# Side-chain requirements of a minibinder against a MerR-type protein

A binder to this bacterial HTH merR-type domain-containing protein faced a mixed chemical problem. It had to cover a helix lined with leucines and isoleucines, together with a separate tyrosine-bearing patch, while accommodating the charged residues that bordered both.

Target sequence: MDIKKLYYSIGEVSKMTGLKQYVLRYWETEFKQLKPQKNRSGNRTYRQADIDTILTIKSLLYDKKFTIVGARKQLNSGVEGMGDGEEGSTSSGMSEKQKTALGEIKEELQKILDIIAE

Starting minibinder, 82 residues: SRIKNKRIIKLAKKVIKKGRILIPELEIGELSEKEDKILELLVDIVIILIGFKRYLEKGFNGKIYEKYVKELTKKIRALLAQ

Structure prediction before any mutation:
């Protein structure tokens, strides 16, 4: 009888799922169903249920082409549907709109920093 | 002060909203090394600001976050200056 591993590190889950670690961290903020515990050092520990949730989210976003909003609704309802995403252009590089948004984030961070320092 | 906290919370919400729009758009394609660094930084910004916003909503003083916000600001300035 094989001993089943109880906990996985974020690095192990990244290898198992093919997802980058920062993607896993980001999905935690977007999907309430994905709440891995943290150990004493503050590192995420994943259980099999967490991994099953990650694989479900991956399938919804990457295979079924749901948006994050759509995938969240799908997980909450439990009813499978067709993806609500539009086939996006797979262009390399950042758009002008994206560059503008990055510049705005930079300025807003600076404003936050200034207010903290007041 | 509650007024100072409310000002920061308002700005944090704006940044979080923009990050939540940008991150999925950037995740779709193959990313250059620079774009991958930008995307990881955006994730860090969103995660830190969600925590900061919640901390301030509890009425706590935000000074403990100053070093984290300063580091994030420095990183985004460096990446966008290239």
């Amino acid at each position: 009888m094989d001993i089943k591993k109880l906990y996985y590190s974020i690095g192990e889950v990244s290898k198992m799922t093919g997802l980058k670690q920062y993607v896993l961290r980001y999905w935690e903020t977007e999907f309430k169903q994905l709440k891995p515990q943290k150990n004493r050092s503050g590192n995420r520990t994943y259980r099999q249920a967490d991994i099953d949730t990650i694989l479900t989210i991956k399938s919804l976003l990457y295979d079924k082409k749901f948006t994050i909003v759509g995938a969240r609704k799908q997980l909450n309802s439990g009813v499978e549907g067709m993806g609500d995403g539009e086939e996006g252009s797979t262009s390399s590089g950042m758009s002008e709109k994206q560059k503008t948004a990055l510049g705005e984030i930079k300025e807003e961070l600076q404003k936050i920093l200034d207010i903290i320092a007041e | 002060s509650r007024i100072k906290n409310k000002r920061i919370i308002k700005l944090a919400k704006k940044v979080i909203k923009k990050g939540r729009i940008l991150i999925p758009e950037l995740e779709i394609g193959e990313l250059s090394e620079k774009e991958d660094k930008i995307l990881e930084l955006l994730v860090d910004i969103v995660i830190i600001l969600i925590g900061f916003k919640r901390y301030l909503e509890k009425g706590f003083n935000g000074k403990i976050y100053e070093k984290y916000v300063k580091e994030l600001t420095k990183k985004i300035r460096a990446l966008l200056a290239q």

All structures were computed, so every binding effect is a prediction rather than a measurement. Each variant was made from, and compared with, the best design so far, termed the incumbent. Mutations always refer to the binder.

## F52Y/L80H

Binder Phe52 lay against target Ile116, and binder Leu80 against target Leu102 and Lys106. The variant was predicted to be on par with the incumbent, which was retained. Tyr52 preserved its contact, whereas His80 only grazed Lys106, suggesting that the leucine's packing was dispensable or compensated.

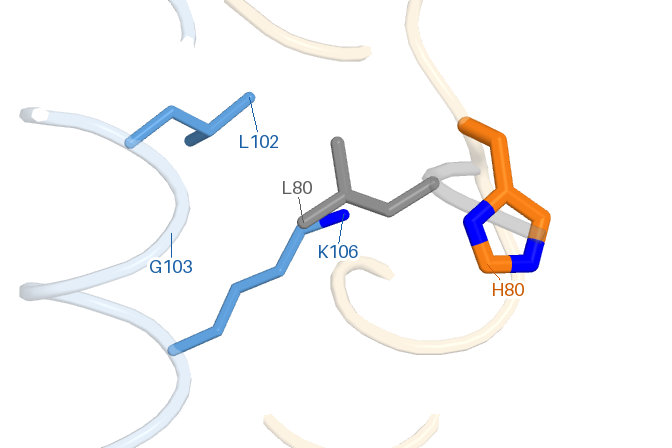
L80H beside target Leu102 and Lys106, with the old side chain gray, the new one orange and target residues blue. Each close-up shows one of several predicted models, with close polar atoms joined by dashes; the discussion ignores those that don't recur across predictions.

## R7A/I47V

Binder Arg7 touched target Ile115 and formed a salt bridge with Glu118, while binder Ile47 rested on target Arg25. Under these mutations, predicted affinity fell, and neither was kept. Both shorter side chains made only marginal contact and the salt bridge disappeared, so either loss of reach could have been responsible.

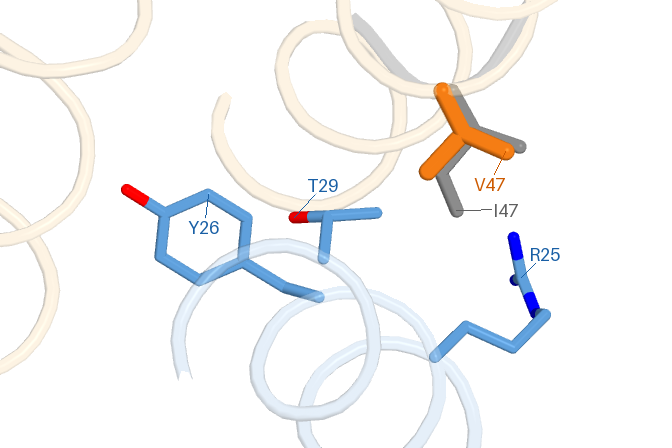
I47V beside target Arg25, Tyr26 and Thr29.

## D44Q/V69I

Binder Asp44 formed a salt bridge with target Arg25, and binder Val69 met target Leu113 and Ile116. With D44Q/V69I, the binder was expected to bind about as tightly, and the incumbent stood. Gln44 had no stable partner, while Ile69 touched target Leu109 and Leu113. The bridge may have contributed little, or new packing may have offset its loss.

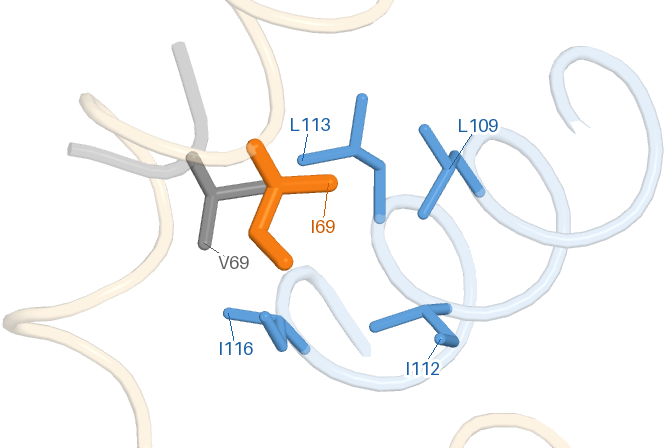
V69I among target Leu109, Ile112, Leu113 and Ile116.

## V15L/R20K

In the binder's first helix, Val15 contacted target Ile105 and Glu108, and Arg20 paired with target Glu30. When V15L/R20K was introduced, the modelled complex was tighter, and this variant became the incumbent. Leu15 additionally reached target Leu109. Lys20 kept the salt bridge, lay against target Tyr26 and hydrogen-bonded to the backbone of target Thr29. Fuller hydrophobic coverage and the added polar contact were both plausible causes, but could not be separated.

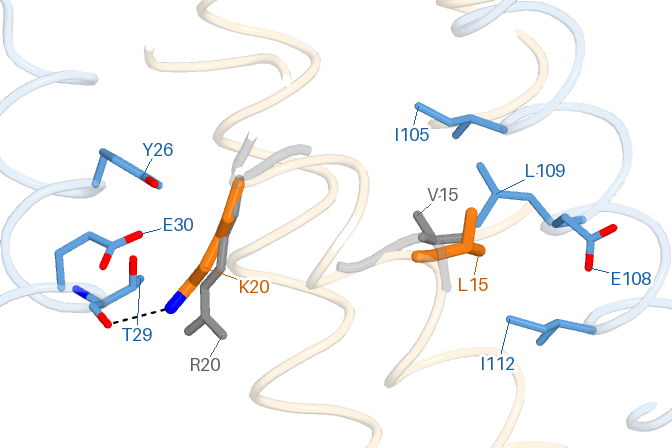
R20K and V15L with target Tyr26, Thr29, Glu30, Ile105, Glu108 and Leu109.

## G29M

Gly29, in a binder loop, had no persistent contact with the target. The methionine variant was computed to be roughly level with the incumbent and was not adopted. Met29 reached target Gly93, which probably offered little surface for burying a large side chain.

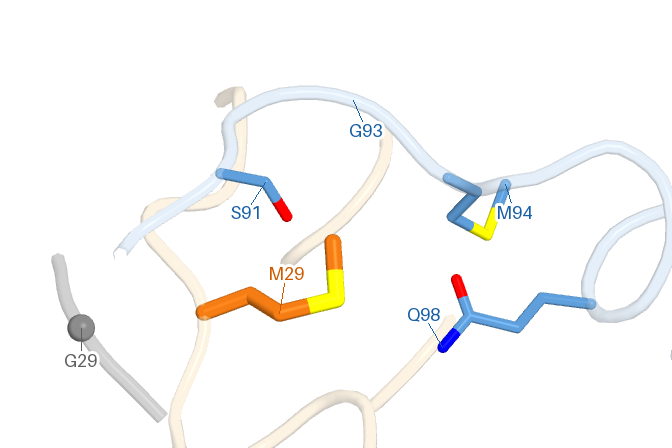
G29M near target Ser91, Gly93, Met94 and Gln98, with the old binder superposed on the new pose.

## K20V/L72V

Binder Lys20 engaged target Tyr26, Thr29 and Glu30, whereas binder Leu72 only brushed target Leu109. Modelled affinity moved downward under this pair, which was discarded. The pose shifted, Val20 lost both polar interactions, and Val72 grazed target Ile116. Removal of lysine's long, charged side chain was the likelier cause, although it was not tested alone.

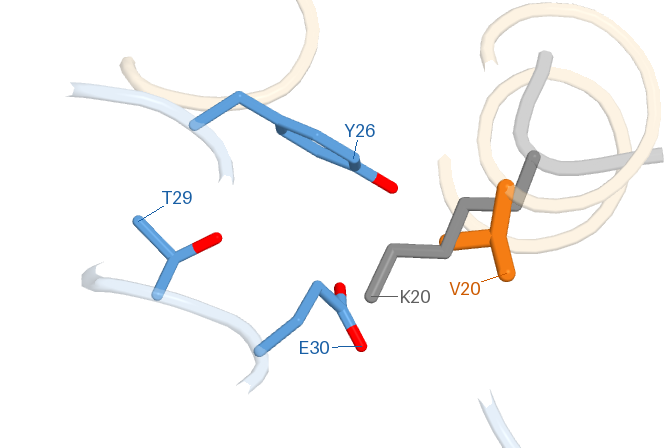
K20V beside target Tyr26, Thr29 and Glu30.

## K18T

Binder Lys18 touched target Ala101 and Ile105 and formed a salt bridge with Glu104. With K18T, tighter binding was expected, and the mutation was carried forward. Thr18 retained only the Ile105 contact, and the pose shifted, bringing binder Leu15 onto target Ile112 and binder Leu22 onto target Leu102. Those gains had also accompanied K20V/L72V, so the contacts did not explain the improvement.

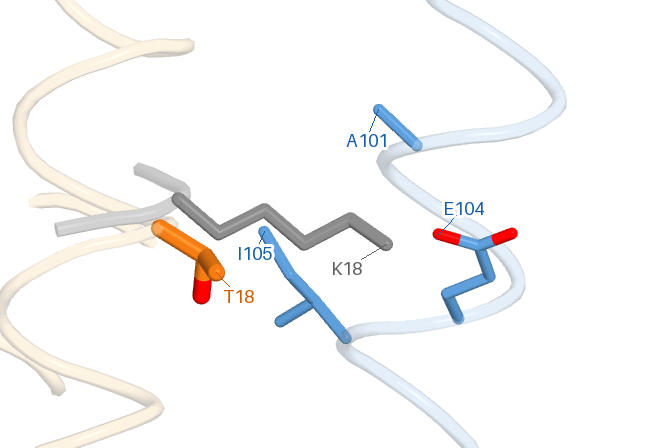
K18T beside target Ala101, Glu104 and Ile105.

## G29M on the Thr18 background

Binder Gly29, still without a stable partner, was again replaced by methionine. This time the predicted complex was far weaker, and glycine stayed. Met29 touched target Gly93 as before, but the pose moved and contacts with target Trp27, Ala101 and Ile112 were lost. The mutation's cost apparently depended on the background that received it.

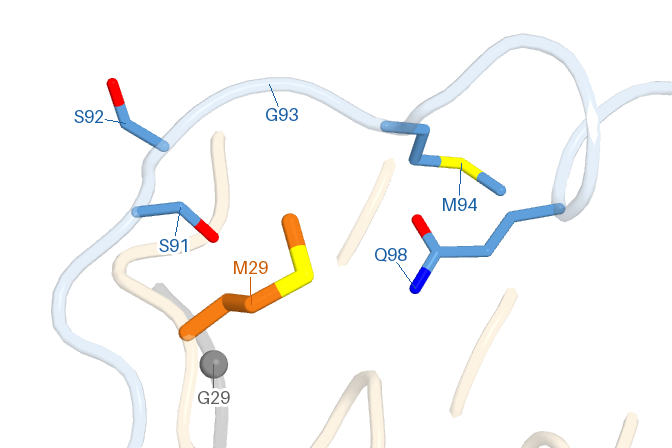
G29M near target Ser91, Ser92, Gly93, Met94 and Gln98.

## E35P

Glu35, in the binder's second helix, lay against target Gly93 and Met94 and hydrogen-bonded to the latter's backbone. The variant was predicted to be looser than the incumbent and was dropped. Pro35 scarcely reached Met94. The missing hydrogen bond, perhaps with proline's constraint on the helix, could account for the decline.

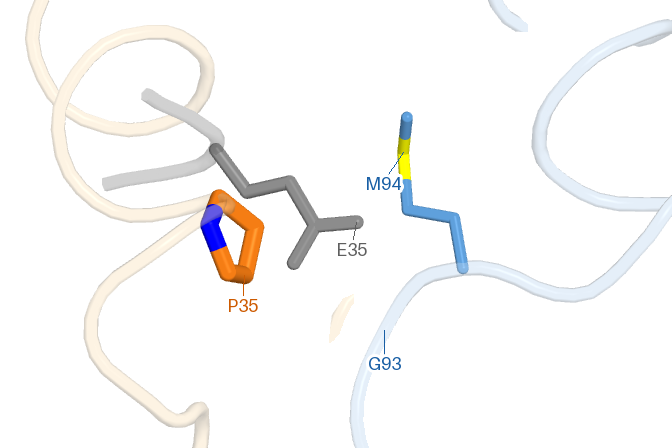
E35P beside target Gly93 and Met94.

## I23F/I47N

Binder Ile23 and Ile47 rested on target Tyr26 and Arg25, respectively. Under I23F/I47N, computed affinity dropped sharply, leaving the incumbent in place. Phe23 still met Tyr26, but binder Lys20 lost that contact, and Asn47 only skimmed target Arg25 and Thr29. As with the valine variant, reduced packing at position 47 may have mattered, though crowding by phenylalanine was also possible.

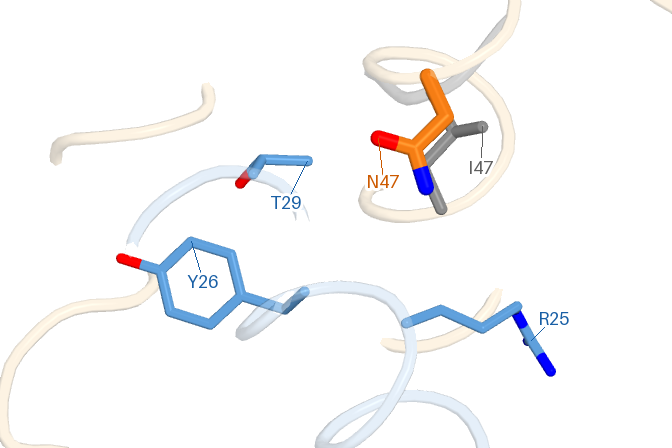
I47N beside target Arg25, Tyr26 and Thr29.

## T18K/E27I

Binder Thr18 touched target Ile105, while binder Glu27 touched target Val23 and hydrogen-bonded to target Trp27. With T18K/E27I, the binder was expected to bind more tightly, and it became the incumbent. Lys18 recovered its salt bridge with target Glu104, and Ile27 lay against target Val23 and Tyr26. Only Ile27 distinguished this design from the earlier V15L/R20K incumbent, which suggested indirectly that a hydrophobic side chain suited this nonpolar patch.

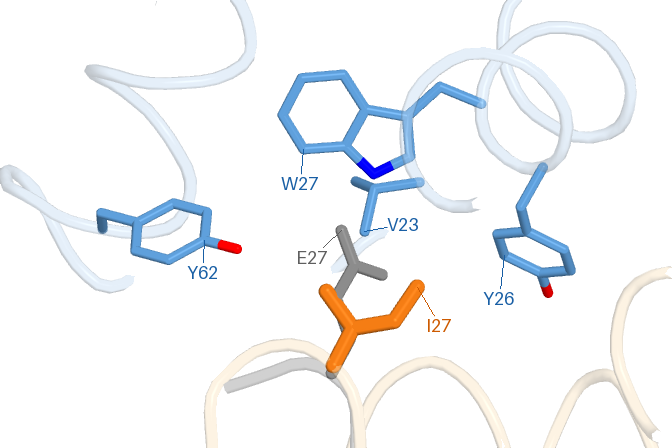
E27I among target Val23, Tyr26, Trp27 and Tyr62.

## F52R

Binder Phe52 by now made only glancing contact with target Ile116. When arginine was introduced, the modelled complex was much weaker, and the mutation was rejected. Arg52 found no stable partner, and the binder's first helix lost contacts with target Glu108, Ile112 and Ile116. Since tyrosine had been tolerated, an aromatic ring here may have supported the binder's own packing.

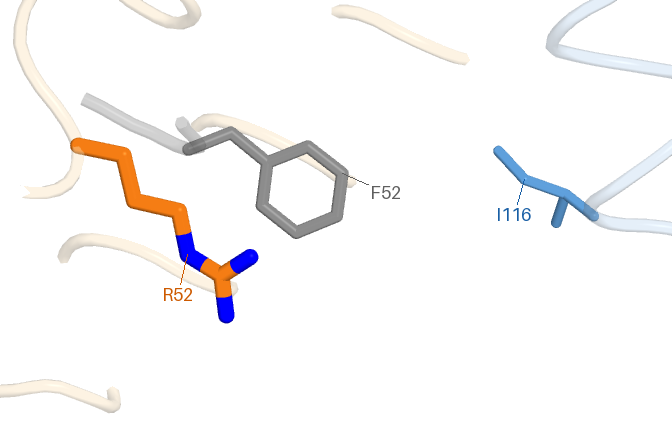
F52R near target Ile116.

## L39Y/V43K

Binder Leu39 and Val43 both contacted target Tyr22, and Val43 also met target Tyr26. The variant was predicted to be far looser than the incumbent and was set aside. Tyr39 remained on Tyr22, but Lys43 hardly touched it and lost Tyr26. Placing a charge against this aromatic surface was probably costly, although the bulk of Tyr39 may have contributed.

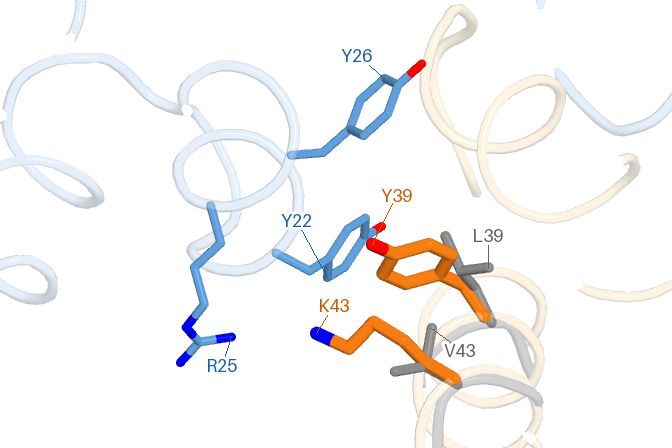
V43K and L39Y near target Tyr22, Arg25 and Tyr26, with the old binder superposed on the new pose.

## P24E/D36E

Binder Pro24 lay against target Tyr26 and Ile68. Binder Asp36 formed a salt bridge with target Lys20 and a hydrogen bond with target Tyr22. Under these mutations, predicted affinity declined, and the incumbent remained. Glu36 preserved both polar interactions. Glu24 hydrogen-bonded to Tyr26 but approached target Glu30, suggesting a penalty from like charges.

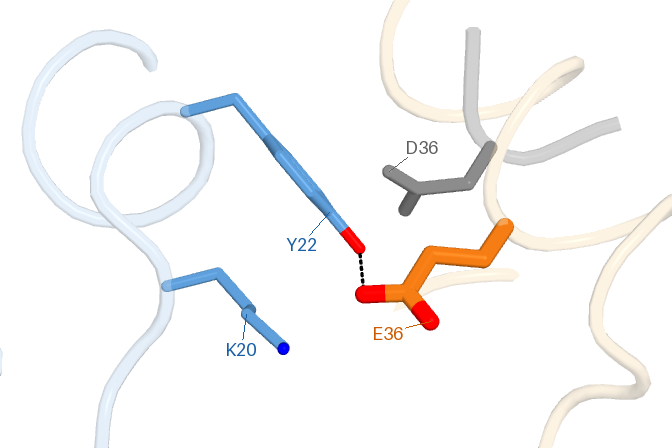
D36E beside target Lys20 and Tyr22.

## I28R

Binder Ile28 rested on target Tyr62. With I28R, the binder was expected to bind less tightly, so isoleucine was kept. The pose shifted and Arg28 made no lasting contact, consistent with the loss of useful nonpolar packing against the ring.

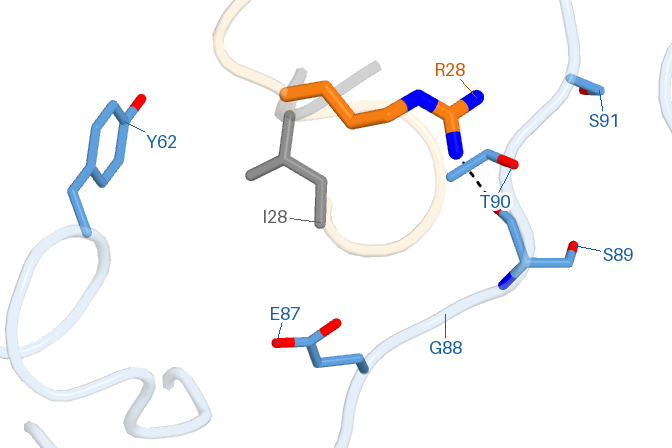
I28R near target Tyr62 and the stretch from Glu87 to Ser91.

## L15I/P24E

Binder Leu15 spanned target Ile105, Glu108 and Leu109, while binder Pro24 met target Tyr26 and Ile68. When both were mutated, the computed complex was weaker, and the variant was not retained. Ile15 kept the same partners in a shifted pose, and Glu24 again lay near target Glu30. The decline in both P24E variants pointed to repulsion, although neither isolated it.

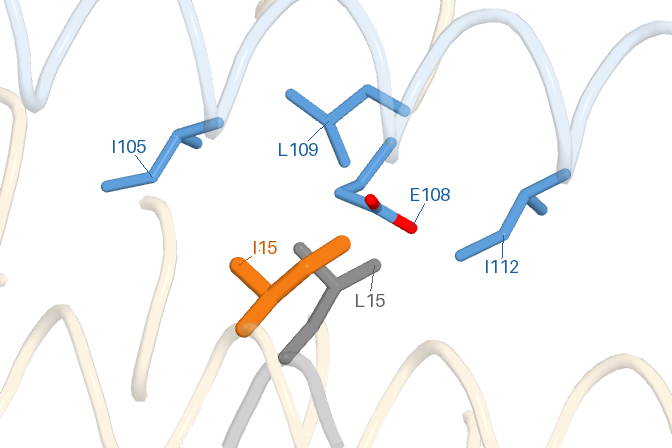
L15I among target Ile105, Glu108, Leu109 and Ile112.

## V15L/R20K/E27I and the preferences of the target

The best design carried V15L/R20K/E27I, position 18 having returned to lysine. Its predicted binding was far better than that of the start, and its interface was modelled with confidence.

Final sequence: SRIKNKRIIKLAKKLIKKGKILIPELIIGELSEKEDKILELLVDIVIILIGFKRYLEKGFNGKIYEKYVKELTKKIRALLAQ

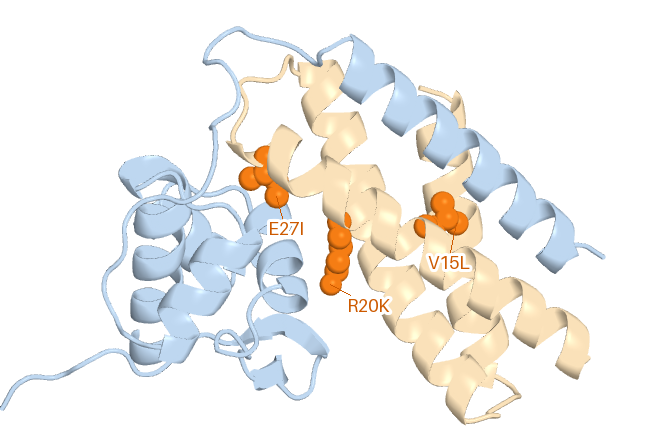
The final complex, with the target pale blue, the binder pale orange and side chains differing from the start as orange spheres.

Along the target's aliphatic helix, the predictions favored nonpolar coverage, supplied by binder Ile8, Leu11, Leu22 and a Leu15 that reached target Leu109. Around target Tyr22, Val23, Arg25, Tyr26 and Tyr62, they favored hydrophobic side chains, as in binder Ile23, Pro24, Ile27, Ile28, Leu39, Val43 and Ile47. At the margins, they favored long polar residues, namely binder Arg7, Lys20 and Glu35, able to reach target carboxylates or backbone. Several of these preferences rested on paired mutations or on contacts alone.

The predictions argued against positive charge at binder positions 28, 43 and 52, a carboxylate at 24, proline at 35 and smaller residues at 7, 20 and 47. An aromatic ring at 52 and glycine at 29 were the safer choices, even though neither made much contact with the target.